# Mutating a minibinder against a phosphatase–NAD+ kinase fusion protein

The target was the DSP-PTPase phosphatase fused to NAD+ Kinase domain-containing protein from Gammaproteobacteria.

Target sequence: MQTNIKNYLAVTTTIASSGQPAVNEFEQIAEQGYQVIINLAMPDSSSAIADEGHIVTSLGMTYVHIPVPFDAPKQSHLIQFFNVMAGLSDRKIWVHCALNYRASAFLYLYLRVIEQLPEHEAKQAMLPSWQPNETWSAFITQSEAMLLEAVK

Starting minibinder sequence: MKKYVLVIKDSGNRDDSGEPIVRAYVLLIDADTGEILEEMQFDFLPDDEIDMNNLAVFVARIGEPVTVEAEESMKEVAEKVKKLVKKYRAEN

Modelled complex:
């Protein structure tokens, strides 16, 4: 997919990620055959779009919003994301937040834990320009260790 | 004490074809204070069974009782979702 959508990544053949799409960019996403938008940004973020769910569903896509505070990610947010993904087998899914930081981390963990990809393959979900801060580095490392152990 | 509530509403919005957009909230509530601790939102068209399946799979995977509340206009949608949730819980 060729696009100028903020911090876009083609994560897998059926999953893409980005920062916050502009209102008119959701039409481009729909035209590429995406069926679901998952928004991980807070509703009060500066880039948030009023009534994004209406925009998305008016284009024939499903909208899911899981608000994840950037300063305080929780394992419960990640489990909510995994449970949403479980209902979306064989769908084209676009996951976004404000800058593709939360989306990158959540998709990396999804590929590692749920899809059981090796680390080097799952890193395709990580936005190359992002160096996670201490909070996010700890969250990713701890979640990966705990959840991979739980699935053994 | 915490409880899960699924609230199913007519969003008041329509797609380009005039179809109603359903807005469902999945809430985790402090039962003692009424405080909403977590809130997720699912927006979908009610005639798309695959989209309703996504909500139902999510609710089924919560693993706790979920109280379903629906606006009058959404009661048929709510019954379909409840049936799907029961189906998915029985399969898992």
């Amino acid at each position: 997919m060729q696009t100028n959508i903020k911090n876009y990544l083609a994560v897998t053949t059926t999953i893409a990620s980005s920062g916050q799409p502009a209102v008119n960019e959701f039409e481009q996403i729909a035209e590429q055959g995406y069926q679901v938008i998952i928004n991980l940004a807070m509703p009060d973020s500066s880039s948030a779009i009023a009534d994004e769910g209406h925009i998305v569903t008016s284009l024939g896509m499903t909208y899911v919003h899981i608000p994840v505070p950037f300063d305080a990610p929780k394992q419960s947010h990640l489990i909510q994301f995994f449970n949403v993904m479980a209902g979306l087998s064989d769908r084209k899914i676009w996951v976004h937040c404000a800058l593709n930081y939360r989306a990158s981390a959540f998709l990396y963990l999804y590929l590692r834990v749920i899809e059981q990809l090796p680390e080097h393959e799952a890193k395709q979900a990580m936005l190359p320009s992002w160096q996670p801060n201490e909070t996010w580095s700890a969250f990713i490392t701890q979640s990966e260790a705990m959840l991979l152990e739980a699935v053994k | 004490m915490k409880k899960y509530v699924l609230v199913i509403k007519d969003s008041g919005n329509r797609d380009d074809s005039g179809e109603p957009i359903v807005r469902a909230y999945v809430l985790l509530i402090d039962a003692d204070t009424g405080e909403i601790l977590e809130e997720m939102q699912f927006d979908f068209l009610p005639d798309d069974e695959i989209d309703m399946n996504n909500l139902a799979v999510f609710v089924a995977r919560i693993g706790e009782p979920v109280t379903v509340e629906a606006e009058e206009s959404m009661k048929e949608v709510a019954e379909k979702v409840k049936k799907l949730v029961k189906k998915y819980r029985a399969e898992n």

All structures and binding changes described here were predicted by computer, and none was measured.

1. Relative to the parent, at this point the starting design, Gln41→Arg was predicted to bind far worse. Gln41, on the binder's third strand, had formed a backbone-to-backbone hydrogen bond with target His65. The mutant could not be placed reliably on the target. Arginine offers the same backbone groups, so that bond alone did not explain the loss.

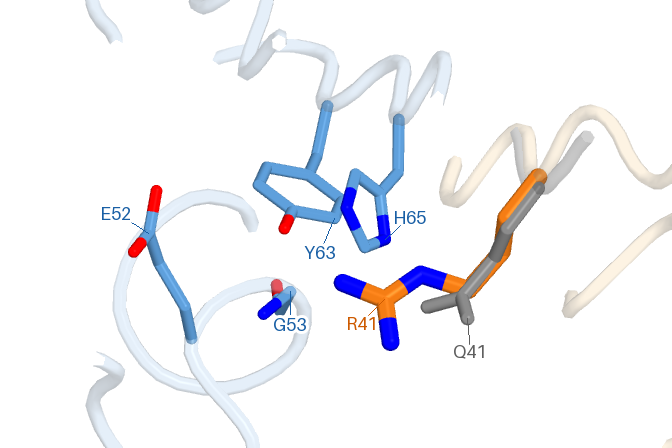
Gln41→Arg, laid onto the parent's pose near target Tyr63 and His65, with the old side chain gray, the new one orange and target residues blue. Throughout, dashed lines are the polar contacts of just the one model drawn; the text follows the consensus of the predictions, so the two can differ.

2. Due to Met40→Gln, the modelled interaction was severely undermined. Met40, also on the third strand, had rested against target Ile66 and Gln80, whereas the mutant had no dependable binding geometry. Glutamine is similar in length to methionine, but its polar amide was probably a poor partner for the hydrophobic isoleucine.

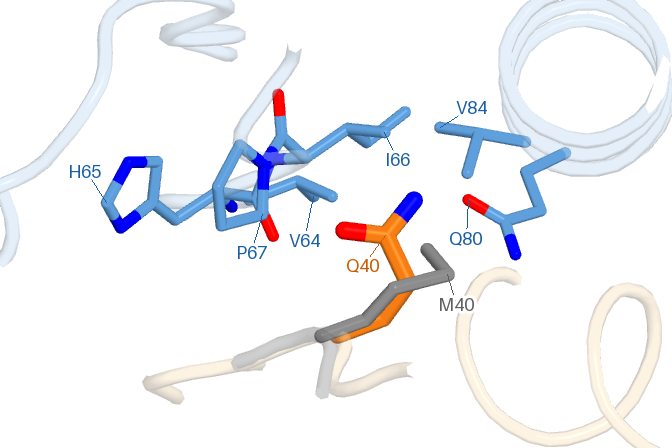
Met40→Gln, laid onto the parent's pose near target Ile66, Gln80 and Val84.

3. The predicted outcome of Val57→His was a large loss of binding. Val57, on the binder's first helix, had sat against Ala86 and Gly87 of a target helix. Such small residues let helices approach closely, perhaps too closely for a bulky, polar ring, although the mutant's placement was too uncertain to confirm this.

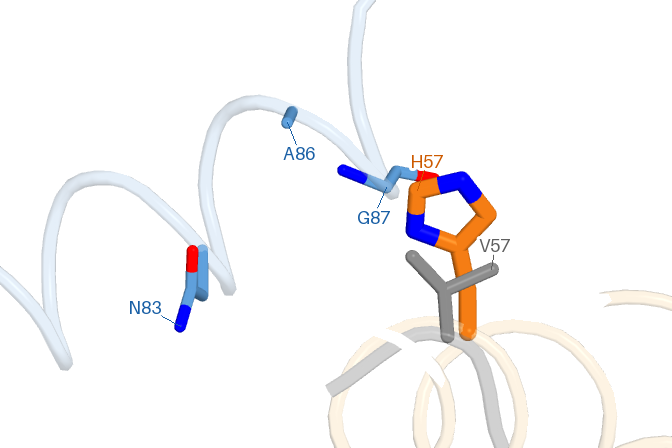
Val57→His beside target Asn83, Ala86 and Gly87.

4. For the Ile50→Glu mutant, the computed interface was much weaker. This first-helix position still touched target Arg91 and even gained a salt bridge to it. Among other shifts, however, binder Phe42 left target Val84, and binder Arg61 lost its hydrogen bond to target Asn83. The new charge pair may not have repaid those losses and the cost of stripping water from glutamate.

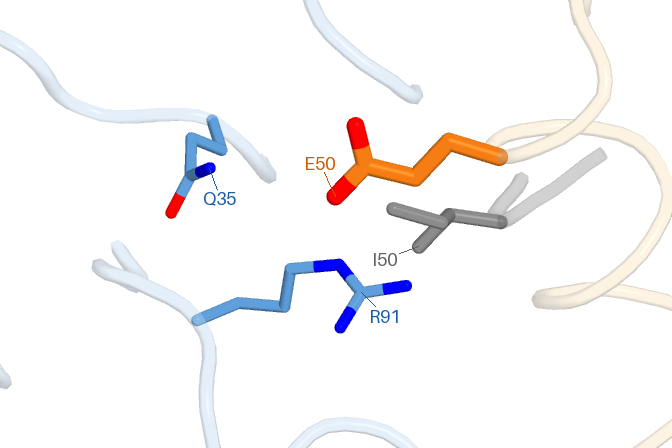
Ile50→Glu beside target Gln35 and Arg91.

5. The prediction for Arg23→Leu was a large loss in affinity. Arg23, on the binder's second strand, had formed a salt bridge with target Asp51, while leucine made no lasting contact. Binder Asn13 also lost its hydrogen bond to that aspartate, suggesting that the arginine supported a small polar network.

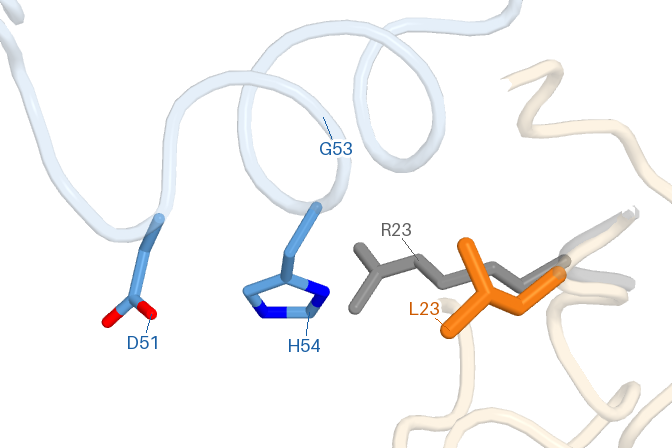
Arg23→Leu beside target Asp51, Gly53 and His54.

6. As for Glu38→His, the binder ended up with far poorer predicted binding. From the third strand, Glu38 had hydrogen-bonded to target Ser76 and Gln80. No trustworthy complex emerged for the mutant, but a histidine ring plausibly could not match the reach and hydrogen-bond-accepting geometry of the carboxylate.

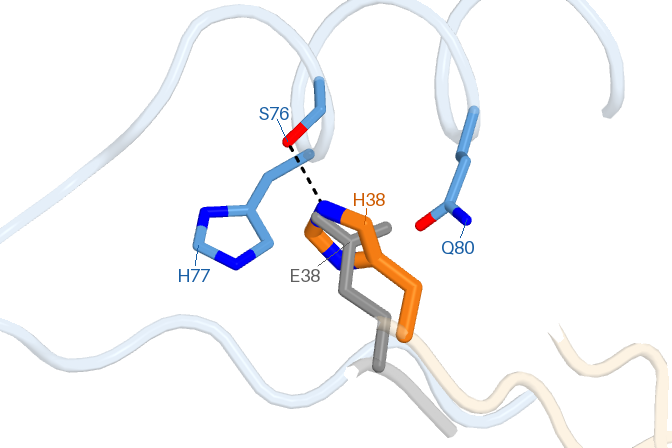
Glu38→His beside target Ser76, His77 and Gln80.

7. Relative to the parent, Asp16→Ser/Arg23→Gln was expected to bind far worse. Binder loop residue Asp16 had lacked a stable partner, whereas Arg23 had paired with target Asp51. Removing the positive charge was the likelier cause, but the mutations came together and the mutant's position on the target was unresolved.

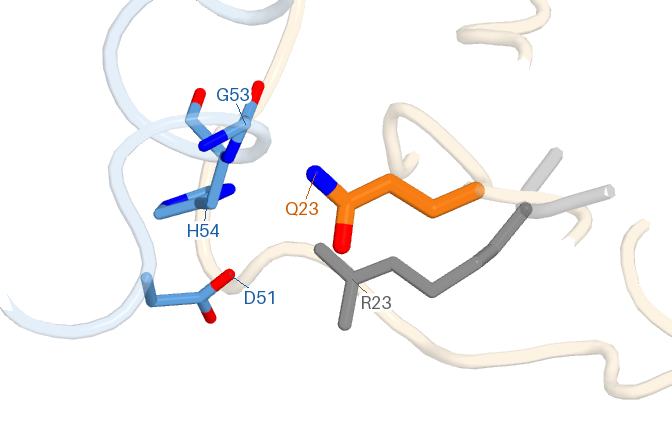
Arg23→Gln, laid onto the parent's pose near target Asp51, Gly53 and His54.

8. Due to Gln41→Met/Arg61→Lys, the predicted interaction was weakened. Met41 kept the backbone bond to target His65 and added packing against that residue and Tyr63. On the binder's first helix, Lys61 lacked arginine's hydrogen bond to target Asn83, and elsewhere binder Asn13 and Arg23 released target Asp51. The lost polar contacts seemingly outweighed the extra packing.

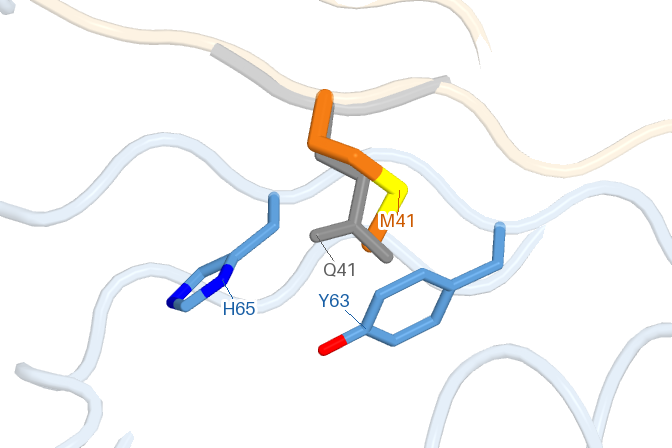
Gln41→Met beside target Tyr63 and His65.

9. The computed outcome of Asn13→Ala was a steep loss of binding. Alanine in this binder loop still touched target His54 but had no amide to hydrogen-bond with target Asp51. The salt bridge from binder Arg23 disappeared too, again suggesting that the two side chains steadied each other around the aspartate.

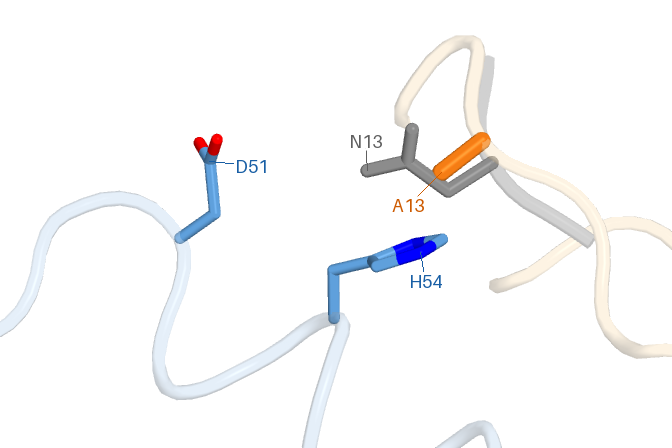
Asn13→Ala beside target Asp51 and His54.

10. For the Val57→Ala mutant, the modelled interface held far less well. Alanine no longer reached target Ala86 and Gly87. Along the same helix, binder Ile50 left target Arg91, and binder Arg61 lost its hydrogen bond to target Asn83. With both histidine and alanine disfavored, the position appeared to need a hydrophobic group of about valine's size.

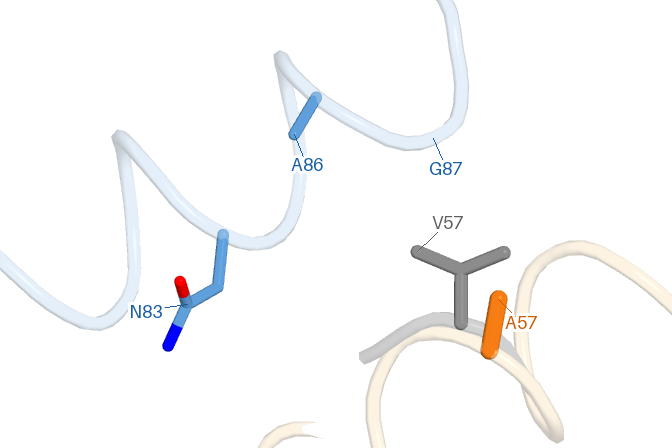
Val57→Ala beside target Asn83, Ala86 and Gly87.

11. For Arg23→Thr, the calculation pointed to a large loss in affinity. Threonine found no persistent partner, and target Asp51 lost both its salt bridge and its hydrogen bond from binder Asn13. Alongside the leucine and glutamine mutants, this suggested that position 23 needed both length and positive charge.

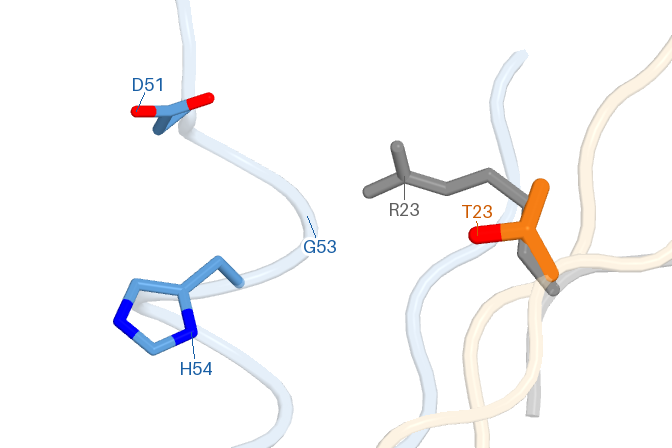
Arg23→Thr beside target Asp51, Gly53 and His54.

12. As for Arg61→Lys alone, the design ended up with weaker predicted binding. Lysine preserved the charge and the packing against target Asn83 and Ala86, but not the hydrogen bond to Asn83, which arginine's broad guanidinium group was probably better shaped to donate. This mutation could therefore account for much of the loss in mutant 8.

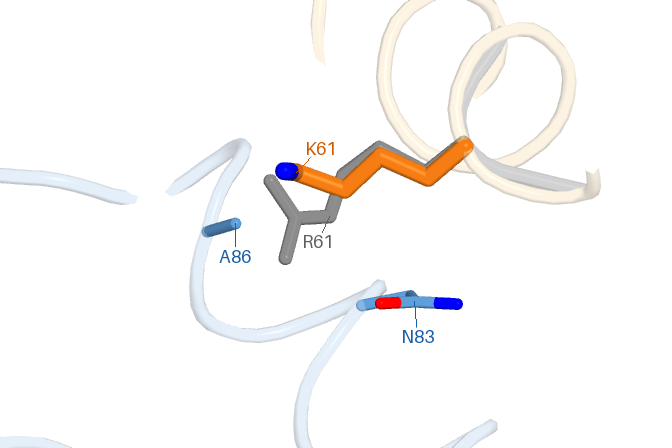
Arg61→Lys beside target Asn83 and Ala86.

13. Relative to the parent, Glu38→Lys/Glu39→Asp was predicted to bind far worse. Binder Glu39 had only grazed target His65 and Pro67, while Glu38 had hydrogen-bonded to target Ser76 and Gln80. Replacing that negative acceptor with a positive donor was the main suspect, though the paired mutations and the lack of a reliable complex left the cause open.

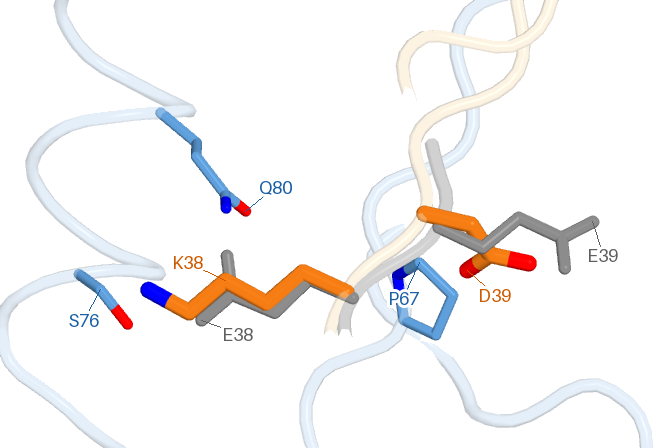
Glu38→Lys/Glu39→Asp, laid onto the parent's pose near target Pro67, Ser76 and Gln80.

14. Due to Asp16→Pro, the modelled interaction was reinforced. Where aspartate had made no lasting contact, proline settled against target Ser58, and binder Leu45 also met target Thr57. That leucine contact had appeared in weaker mutants too, so proline's own packing, perhaps with a stiffening of the loop, was the better explanation. This mutant became the parent.

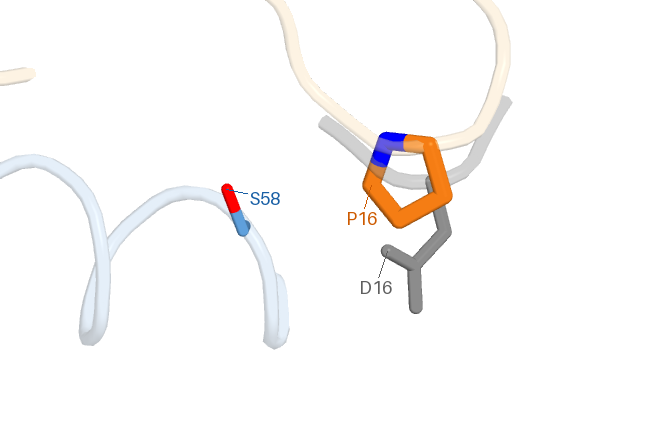
Asp16→Pro beside target Ser58.

15. The predicted outcome of Asn54→Val/Phe58→Thr was a gain in binding. On the binder's first helix, Val54 stayed against target Leu88 but gave up asparagine's hydrogen bond to the backbone of target Val84. Thr58 still touched Val84 but lost phenylalanine's reach to target Gln80 and Asn83. These losses did not explain the gain, although nonpolar valine may have suited the leucine better. Neither mutation was tested alone, and both were carried forward.

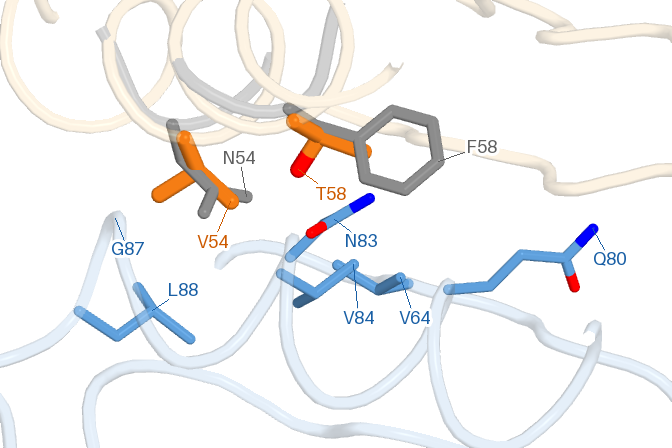
Asn54→Val/Phe58→Thr beside target Gln80, Asn83, Val84 and Leu88.

16. For the Phe42→Tyr mutant, the computed interface was weaker. Either ring on the binder's third strand lay against target Val64 and Val84, and the mutant even added a backbone hydrogen bond between binder Asp43 and target Thr57. The contacts gave no clear cause, but a hydroxyl may have been costly to bury near the valines.

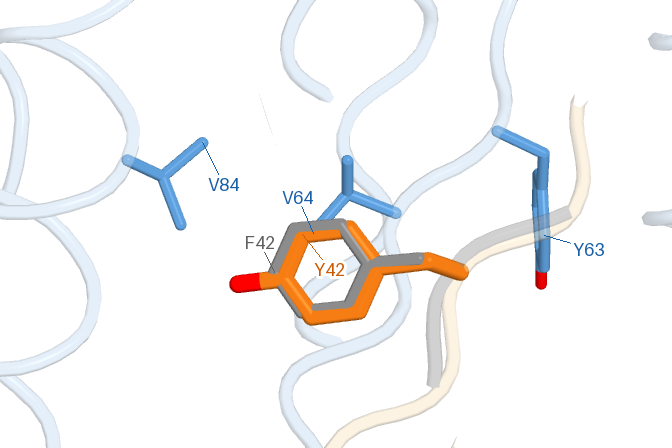
Phe42→Tyr beside target Tyr63, Val64 and Val84.

17. The prediction for Asp51→Gly, on the binder's first helix, was a gain in affinity. Aspartate had touched and hydrogen-bonded to target Thr62. Glycine held that residue through a backbone hydrogen bond, and binder Asp48 now bonded to it as well. Binder Ile21 and Ile50 also reached target His54 and Gln35, respectively. Removing the side chain may have allowed a closer fit, and this mutant became the parent.

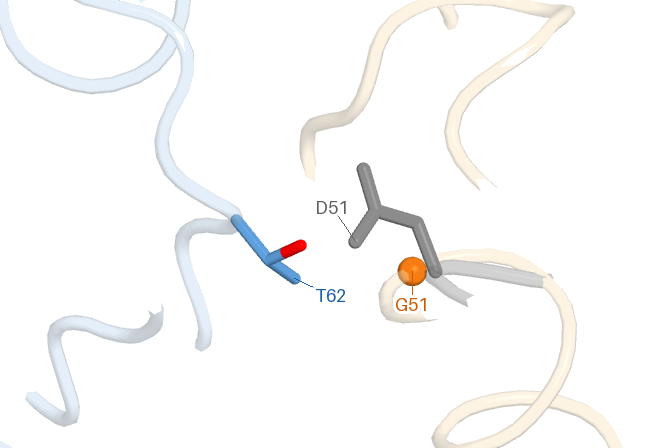
Binder Asp51→Gly beside target Thr62.

18. As for Val54→Ile, the design was predicted to bind about as well as before. In this parent, valine touched target Val84, Gly87 and Leu88. Isoleucine traded the Gly87 contact for target Val36 and Thr62, suggesting that the site could accommodate an extra carbon without benefiting from it. The parent was retained.

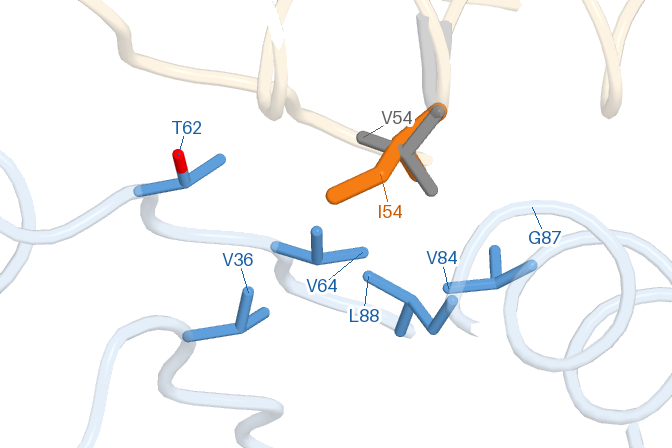
Val54→Ile beside target Val36, Thr62, Val84, Gly87 and Leu88.

The best design overall was mutant 17, which carried Asp16→Pro/Asp51→Gly/Asn54→Val/Phe58→Thr. Its interface was modelled with confidence, and it was predicted to bind far better than the starting design.

Final sequence: MKKYVLVIKDSGNRDPSGEPIVRAYVLLIDADTGEILEEMQFDFLPDDEIGMNVLAVTVARIGEPVTVEAEESMKEVAEKVKKLVKKYRAEN

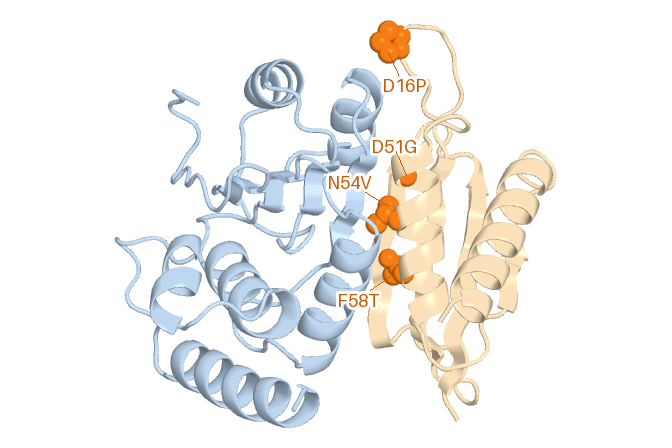
The final complex, with the target pale blue, the binder pale orange and side chains that differ from the start shown as orange spheres.

Overall, the predictions favored a binder strand whose backbone, at Gln41 and Asp43, paired with target His65 and Tyr63. On that strand, hydrophobic Met40 and Phe42 covered target Val64, Ile66 and Val84, while acidic Glu38 engaged target Lys74, Ser76 and Gln80. Extra polarity at binder positions 40 or 42, arginine at 41 and replacement of Glu38 were all disfavored.

On the binder's helix, the predictions preferred isoleucine at 50, glycine at 51 beside target Thr62, valine or isoleucine at 54 together with threonine at 58, a snug valine at 57, and arginine at 61 for target Asn83. Elsewhere they favored proline at 16 and keeping Asn13 and Arg23, although the bonds from those two to target Asp51 were absent from the final model. They argued against making position 57 larger or smaller, treating lysine as a substitute for Arg61, or trading hydrophobic Ile50 for a salt bridge.